# Designing a minibinder for a Helicobacter RNase H domain protein

The target is an RNase H type-1 domain-containing protein from Helicobacter cetorum.

Target sequence: MTELKQIKIISDGSFLSHTNPQSATGAFVAIFNNKEFPYYVDKYKCNKNAHYAEIKTINLALELMLSLGKWIQEYSIHFYTDIANNLPSPHNKCSNYGENERFCILKHILEKKNSLHFIYTNMDLSTHLNNCHYLSLNRHTFAKKCELRNALNLHYLSLEFSVEKIRNKILKYLKQNLIKKA

Starting binder sequence: MKEIVEEMKKKTAEELELVLDALNNLVGAYREYDSPGAKRIVRDLEKIVKIAEALKKEKEAEEAAAQ

Co-folded model of the target and the binder:
């Protein structure tokens, strides 16, 4: 029996159509062996729509997975999203080097390296999705508690799971700088 | 881009080493996909890598001088 290690990722992107200029944000949680690692996508200017915000959040999460190194290939990635049935495809016009094209590239790369599954959210995971939605909308409170982590948002890459000692440093660092009840 | 550079300036040499390792893994992944889109992403990421490398060297010198 082939043992499959599993990473669950739950994401939510939010389009803030009422801001001036219009903007978007997002959040996702990566779950490794019952440990949860929440991530925040810093607010950015966005004049598109909610679907774009969801795709960009997904893309950042997939980039995080690729950034962890070759050891991530031992994991099956199960990605939960509200848009699982409306993801970009290579057969659509993925022109203009946008987020839809980035998604198609990331999906192709990850499918060659990992078992990658996109799953529509179900009741068992709805709490995590609601937390992501809350975080994406309440950025100010979350950003204050995760300022160092936001400084690493370009680099959701502070998580290194490829070397035991480095992983432990990253986990300790993240615990100190993630939103906690401390 | 300037915001990213300012945040990297706040990091220690060790933190920047972790950032560089992750960026290089990501660049390597995108390089396996042969398309104009992936090449553009690689070029954008490599600009950040070069800045991070320069900042890491600067931080290493500062930290050594503080010994």
């Amino acid at each position: 029996m082939t043992e499959l290690k599993q990473i669950k990722i739950i994401s939510d992107g939010s389009f803030l159509s009422h801001t001036n200029p219009q903007s978007a944000t997002g959040a996702f949680v990566a779950i490794f062996n019952n440990k949860e690692f929440p991530y925040y996508v810093d607010k950015y200017k966005c004049n598109k729509n909610a679907h774009y915000a969801e795709i960009k959040t997904i893309n950042l999460a997939l980039e995080l997975m690729l950034s962890l190194g070759k050891w991530i290939q031992e994991y099956s990635i199960h990605f939960y999203t509200d848009i699982a049935n409306n993801l970009p495809s290579p057969h659509n016009k993925c022109s203009n080097y946008g987020e839809n094209e980035r998604f198609c590239i990331l999906k192709h790369i990850l499918e060659k390296k990992n078992s990658l599954h996109f799953i529509y959210t179900n009741m068992d995971l709805s709490t995590h999705l609601n937390n992501c939605h809350y975080l994406s909308l309440n950025r100010h409170t979350f950003a204050k508690k995760c300022e160092l982590r936001n400084a690493l948002n370009l680099h959701y890459l502070s998580l290194e799971f490829s070397v035991e000692k480095i992983r432990n440093k990253i986990l300790k660092y993240l615990k100190q700088n993630l939103i906690k009840k401390a | 881009m300037k915001e990213i550079v300012e945040e990297m300036k706040k990091k220690t040499a060790e933190e920047l080493e972790l950032v560089l390792d992750a960026l290089n893994n990501l660049v390597g992944a995108y390089r396996e996909y042969d398309s104009p889109g992936a090449k553009r992403i690689v070029r954008d990421l490599e600009k950040i890598v070069k800045i991070a490398e320069a900042l890491k060297k600067e931080k290493e010198a500062e930290e050594a001088a503080a010994q």

All structures and effects on binding described here are computed predictions, not laboratory measurements.

## L18I/L23M

What comes of L18I/L23M, two hydrophobic replacements in the binder's second helix?

Prediction: The calculation finds little difference, and the starting design remains the running best. Binder Leu18 only grazes target Leu157, while Ile18, Leu23 and Met23 make no lasting contact, so probably little is at stake. The binder shifts, and its Arg40 trades contact with target Tyr97 for a salt bridge to Glu101.

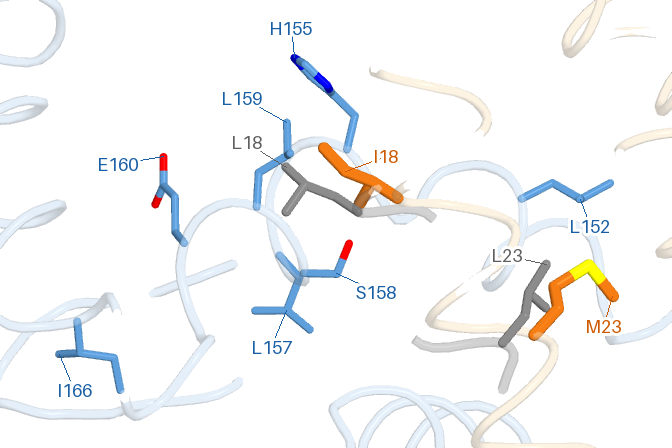
L18I/L23M near target Leu152 and Leu157, with old side chains gray, new ones orange and target residues blue. In every panel, a dashed line is a polar contact in that particular model; only those that persist from model to model count as bonds in the text.

## E15D/D21N/N25D

How does rearranging the second helix's charges with E15D/D21N/N25D fare?

Prediction: It is expected to hurt badly. Binder Glu15 and Asp21 have no stable partners, but Asn25 lies against target Ser67 and Gly69 and hydrogen-bonds to the Ser67 backbone. Aspartate lacks asparagine's hydrogen-bond donor, a possible cause, though the candidate cannot be placed reliably on the target.

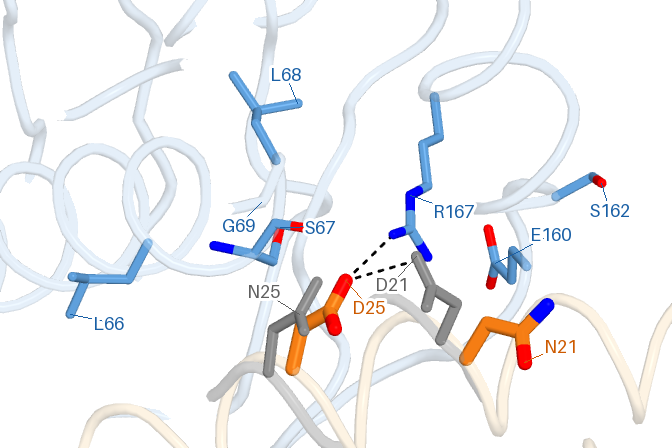
N25D and D21N near target Ser67, Gly69 and Arg167.

## A22P/R40H

What happens with A22P/R40H, in the second and third helices?

Prediction: The candidate underperforms in silico. Binder Pro22 rests on target Ser67, which Ala22 only brushes, and His40 keeps Arg40's contact with target Tyr97. These contacts do not explain the decline, but the binder shifts, and proline may distort its helix.

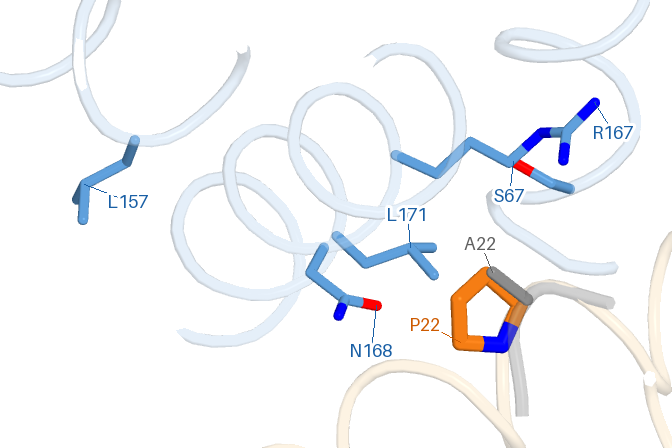
A22P near target Ser67, Arg167 and Asn168.

## A22G/G37L

What if A22G/G37L adds a glycine to the second helix and removes one from the third?

Prediction: The pair is favored by the calculation and becomes the running best. Binder Gly37 only skims target Glu101 and Ile105, whereas Leu37 settles against Tyr97, Glu101, Arg102 and Ile105. Leucine plausibly covers their nonpolar portions and steadies its own helix. Binder position 22 still just grazes target Ser67, and Ala38 eases off target Ile105 as the binder shifts. Neither replacement is tested alone.

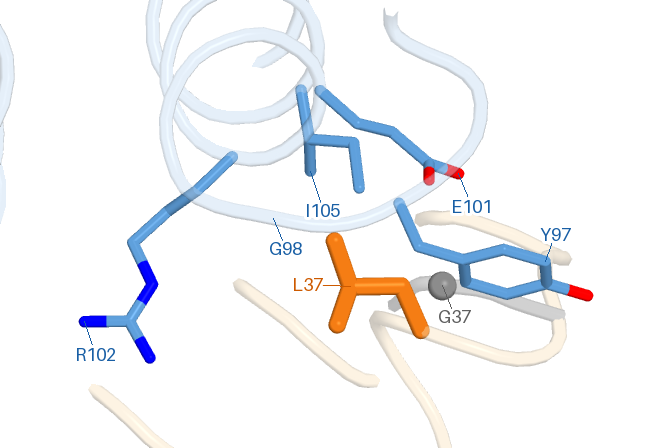
G37L among target Tyr97, Glu101, Arg102 and Ile105.

## G22S/L37I/A38N

How does G22S/L37I/A38N, adding two polar side chains and a leucine isomer, compare?

Prediction: It is strongly disfavored by the calculation, with no dependable bound arrangement. Binder Gly22 and Ala38 sit at the edge of contact with target Ser67 and Ile105, respectively, where larger polar groups may fit poorly. Isoleucine branches nearer the backbone and may not reproduce Leu37's fit.

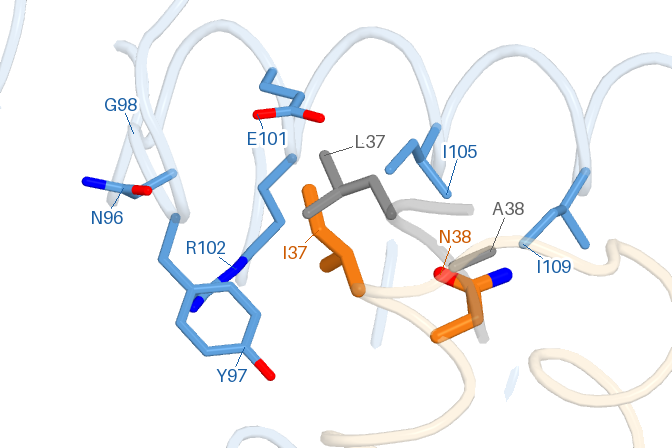
L37I and A38N near target Tyr97, Glu101 and Ile105.

## E7K/G22L/I41L

What does E7K/G22L/I41L, one replacement per helix, do?

Prediction: It is expected to hurt. Binder Lys7 gains a salt bridge to target Asp42, Leu22 leans on target Ser67, and position 41 still scarcely reaches target Arg102. The binder moves, however, and its Leu37 leaves target Tyr97. Bulk at position 22 may displace the helix, but the contacts give no clear cause.

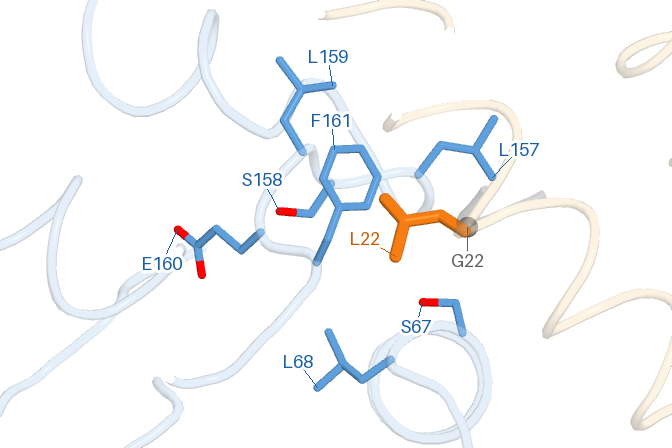
G22L near target Ser67, Leu68 and Leu157.

## Y30E/Y33I/A38F

What follows when Y30E/Y33I/A38F removes two aromatic rings and adds another?

Prediction: The candidate underperforms severely in silico and finds no convincing placement. In the running best, Tyr30 hydrogen-bonds to target Glu63 and covers Ile105 and Leu106, while the binder's loop residue Tyr33 lies across target Ile105, His108 and Ile109. This largely hydrophobic patch probably suits rings better than a charged glutamate.

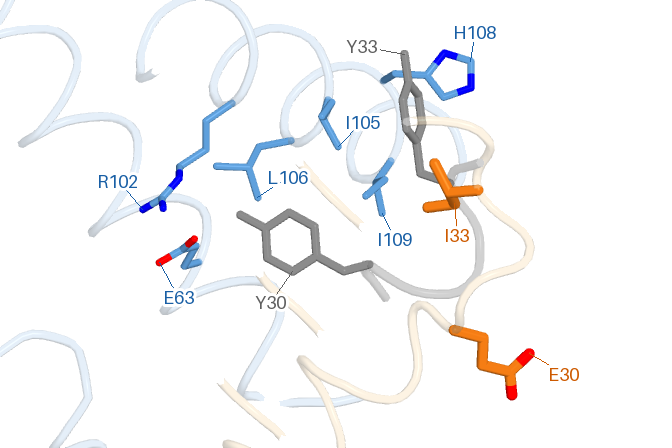
Y30E and Y33I, overlaid on the earlier pose, near target Glu63, Ile105 and His108.

## K11Q/D21N/L26F

How does K11Q/D21N/L26F, neutralizing two charges and enlarging a leucine, turn out?

Prediction: The calculation disfavors it heavily and yields no trustworthy complex. Binder Lys11 and Asp21 have little or no target contact at this stage, but Leu26, in the second helix, nestles against target Glu63 and Leu66. A rigid phenyl ring may be too large there.

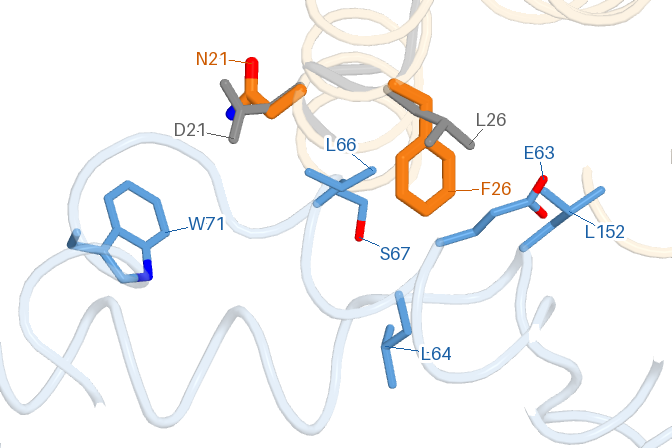
L26F and D21N, overlaid on the earlier pose, near target Glu63, Leu66 and Ser67.

## E7R/A29S/I51A

What is the effect of E7R/A29S/I51A, spread over all three helices?

Prediction: It is expected to help, and all three replacements join the running best. Binder Ser29 meets target Leu66 just as alanine does, and positions 7 and 51 hold no lasting contact before or after, so local contacts do not explain the gain.

The binder shifts, taking Leu37 off target Tyr97. In this design, binder Lys11 forms a salt bridge with target Glu164, which binder Val19 also touches. Target Arg167 pairs with binder Asp21 and makes a backbone hydrogen bond with binder Leu18. These contacts may contribute.

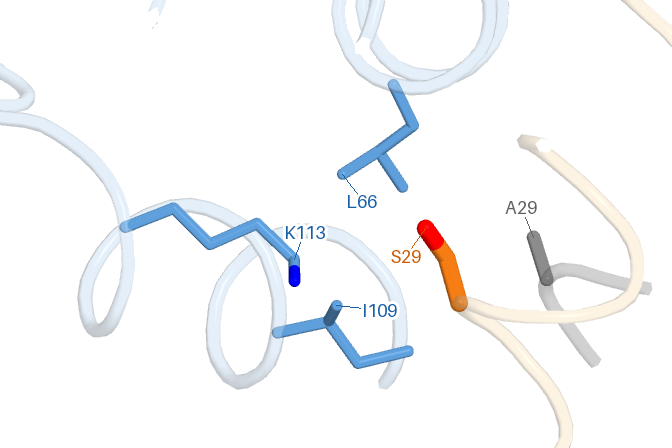
A29S near target Leu66, Ile109 and Lys113.

## K11I/L26E/Y33F

What if K11I/L26E/Y33F removes a positive charge, adds a negative one and drops a hydroxyl?

Prediction: The candidate underperforms by a wide margin in silico and sits differently on the target. Binder Ile11 loses the bridge to target Glu164. Binder Glu26 touches target Leu66 and Ser67 but leaves Glu63, perhaps because like charges repel. Binder Phe33 retains tyrosine's partners, making it a less likely cause.

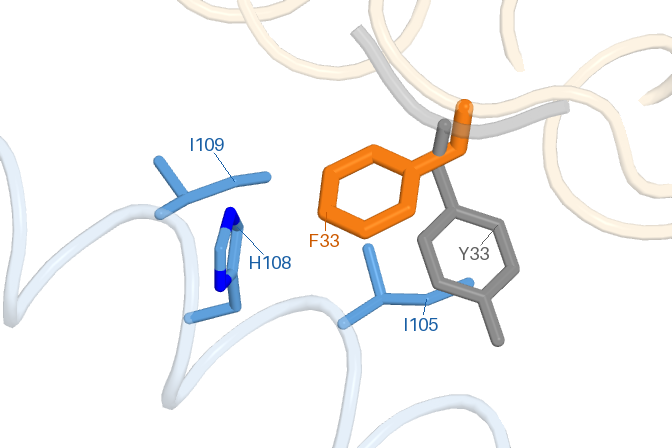
Y33F near target Ile105, His108 and Ile109, with the old binder overlaid on the new pose.

## E15M/D21L/Y33H

How does E15M/D21L/Y33H, with two fewer acids and a smaller loop ring, perform?

Prediction: It is disfavored by the calculation. Binder His33 keeps tyrosine's contacts and position 15 stays unengaged, but Leu21 cannot form Asp21's salt bridge to target Arg167. As the binder shifts, its Lys11, Leu18 and Val19 also lose their links to target Glu164 and Arg167, suggesting that this charged patch matters.

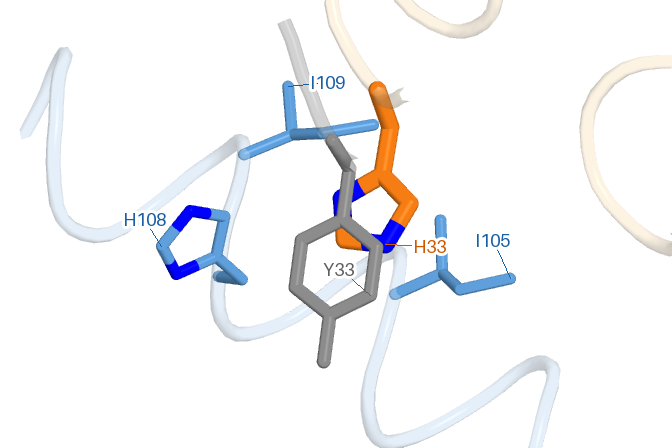
Y33H beside target Ile105, His108 and Ile109.

## E15D/Y33E/I41Y

What about E15D/Y33E/I41Y, which puts an acid in the loop and a ring in the third helix?

Prediction: The combination is expected to hurt. Binder Glu33 keeps tyrosine's neighbors, adding a hydrogen bond to target His108 and a salt bridge to Lys112. Binder Tyr41 still meets target Arg102, and position 15 remains free. Elsewhere, binder Leu18 reaches target Asn168, while binder Tyr30 loses its packing against target Glu63. The new polar bonds may not repay the cost of placing a charge beside two isoleucines.

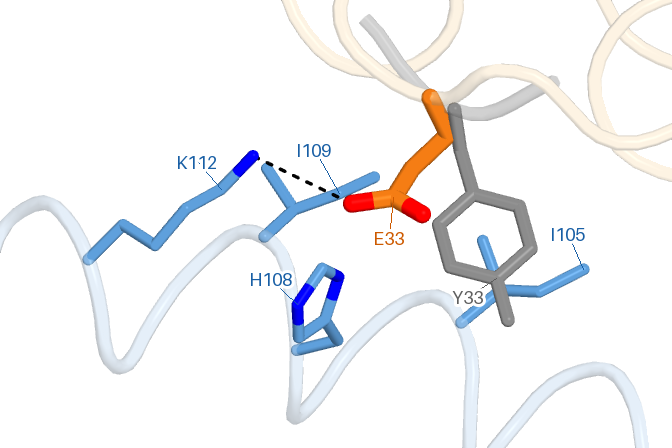
Y33E near target Ile105, His108, Ile109 and Lys112.

## Y30H/S35A/L37I

How do the modest chemical changes of Y30H/S35A/L37I fare?

Prediction: They underperform sharply in silico, leaving the binder's placement uncertain. Histidine is shorter and more polar than binder Tyr30 and may fail to span target Glu63, Ile105 and Leu106. The binder's loop residue Ser35 only brushes target Glu101 and Ile105, where Leu37 sits firmly. Both candidates containing L37I fare badly, though neither isolates it.

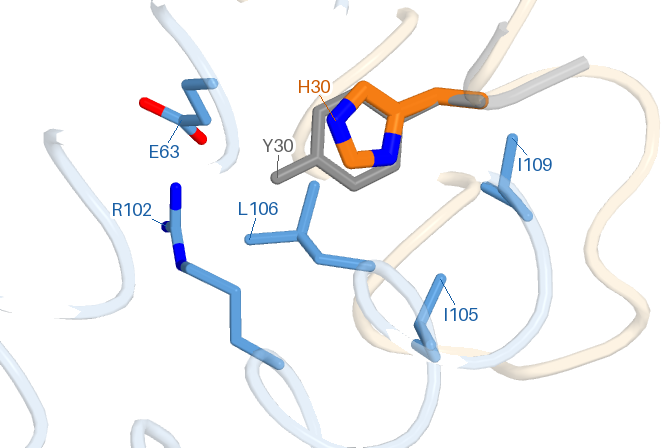
Y30H, overlaid on the earlier pose, near target Glu63, Ile105 and Leu106.

## G22N/S29I/E32Y

What happens when G22N/S29I/E32Y enlarges three residues of the second helix?

Prediction: This is expected to hurt greatly. Binder Tyr32 forfeits Glu32's salt bridge to target Lys113, and binder Asn22 makes only glancing contacts. Binder Ile29 stays on target Leu66, but Leu26 loses it, possibly through crowding. The shifted binder also gives up its salt bridge to target Glu164 and its backbone hydrogen bond with Arg167.

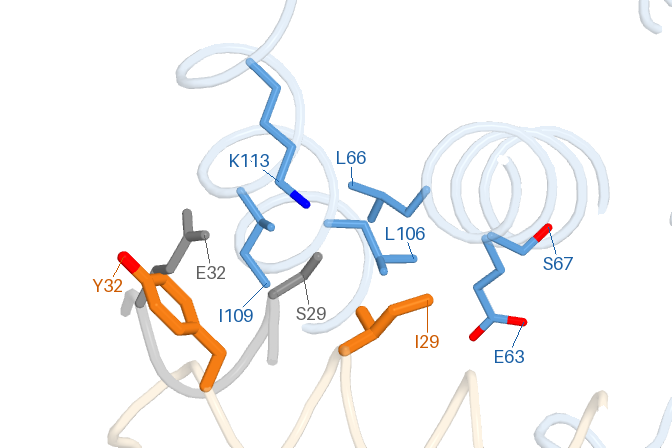
S29I and E32Y near target Leu66, Ile109 and Lys113.

## S29F/L37G

What comes of moving bulk from the third helix to the second with S29F/L37G?

Prediction: The calculation strongly disfavors it. Binder Phe29 extends beyond target Leu66 to Gly69 and Ile109, and binder Tyr30 and Ala38 gain contacts. Yet Gly37 hardly reaches target Glu101 and Ile105, and the binder shifts off target Glu164. The added contacts apparently cannot offset these losses.

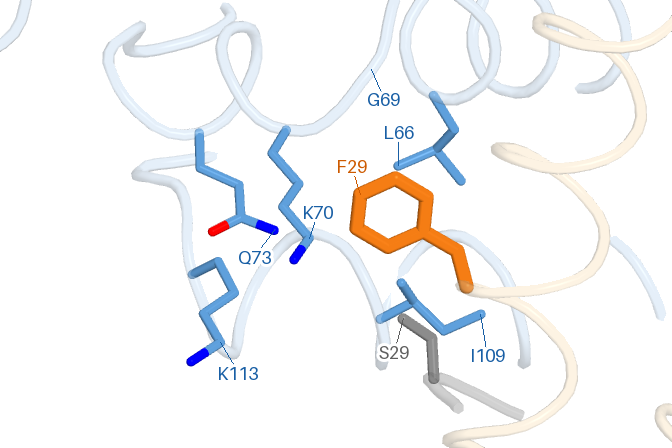
S29F near target Leu66, Gly69 and Ile109.

## N25V/L37Y/I41W

How does N25V/L37Y/I41W, introducing a valine and two aromatic residues, compare?

Prediction: It underperforms greatly in silico. Binder Val25 still touches target Ser67 but loses the hydrogen bond. Binder Tyr37 keeps target Glu101 and loses Ile105, which binder Trp41 now contacts along with target Arg102. Other contacts rearrange, including a new hydrogen bond from binder Ser29 to target Lys113. The missing amide and oversized rings are both plausible causes.

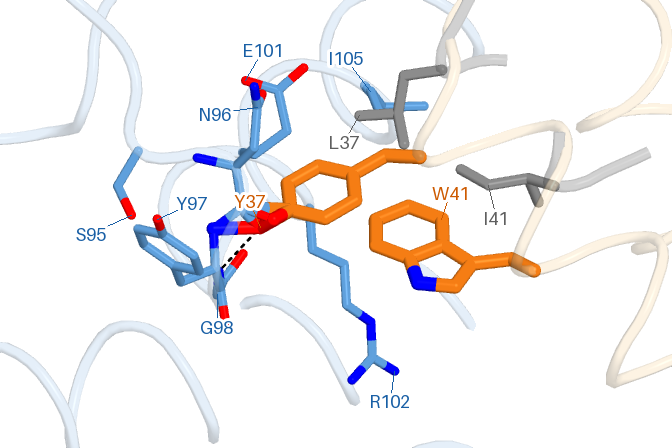
L37Y and I41W near target Glu101, Arg102 and Ile105.

## The resulting design

The overall best carries A22G/G37L and E7R/A29S/I51A, and it far outperforms the starting design in silico, with a confidently predicted interface.

Final binder sequence: MKEIVERMKKKTAEELELVLDGLNNLVGSYREYDSPLAKRIVRDLEKIVKAAEALKKEKEAEEAAAQ

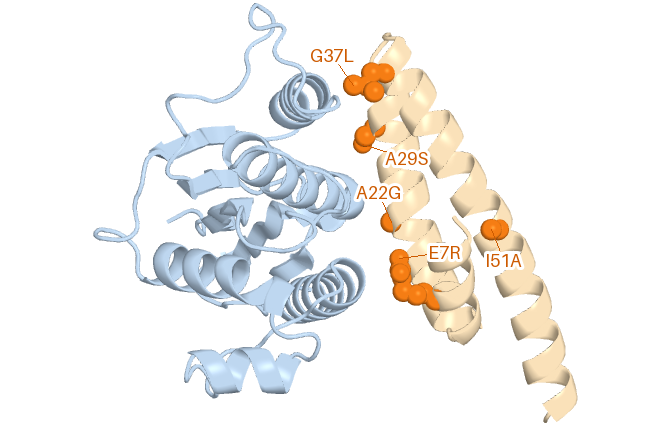
The final complex, with the target pale blue, the binder pale orange and side chains that differ from the start as orange spheres.

## What does this target want from a binder?

The predictions favor hydrophobic cover for target Leu66, Ile105, Leu106 and Ile109, supplied by binder Leu26, Tyr30, Tyr33 and Leu37, with Ile41 against target Arg102. Around this core, they favor hydrogen bonds from binder Asn25 and Tyr30 to the target's Ser67 backbone and Glu63, and salt bridges from binder Lys11, Asp21 and Glu32 to target Glu164, Arg167 and Lys113, respectively.

Because replacements come in groups, single-position preferences are inferences. The favored pattern keeps binder positions 22 and 29 small and retains leucine at 37. It avoids acids at 25, 26, 30 and 33, large rings at 26 and 41, proline within the second helix, and extra contacts gained at the expense of established ones.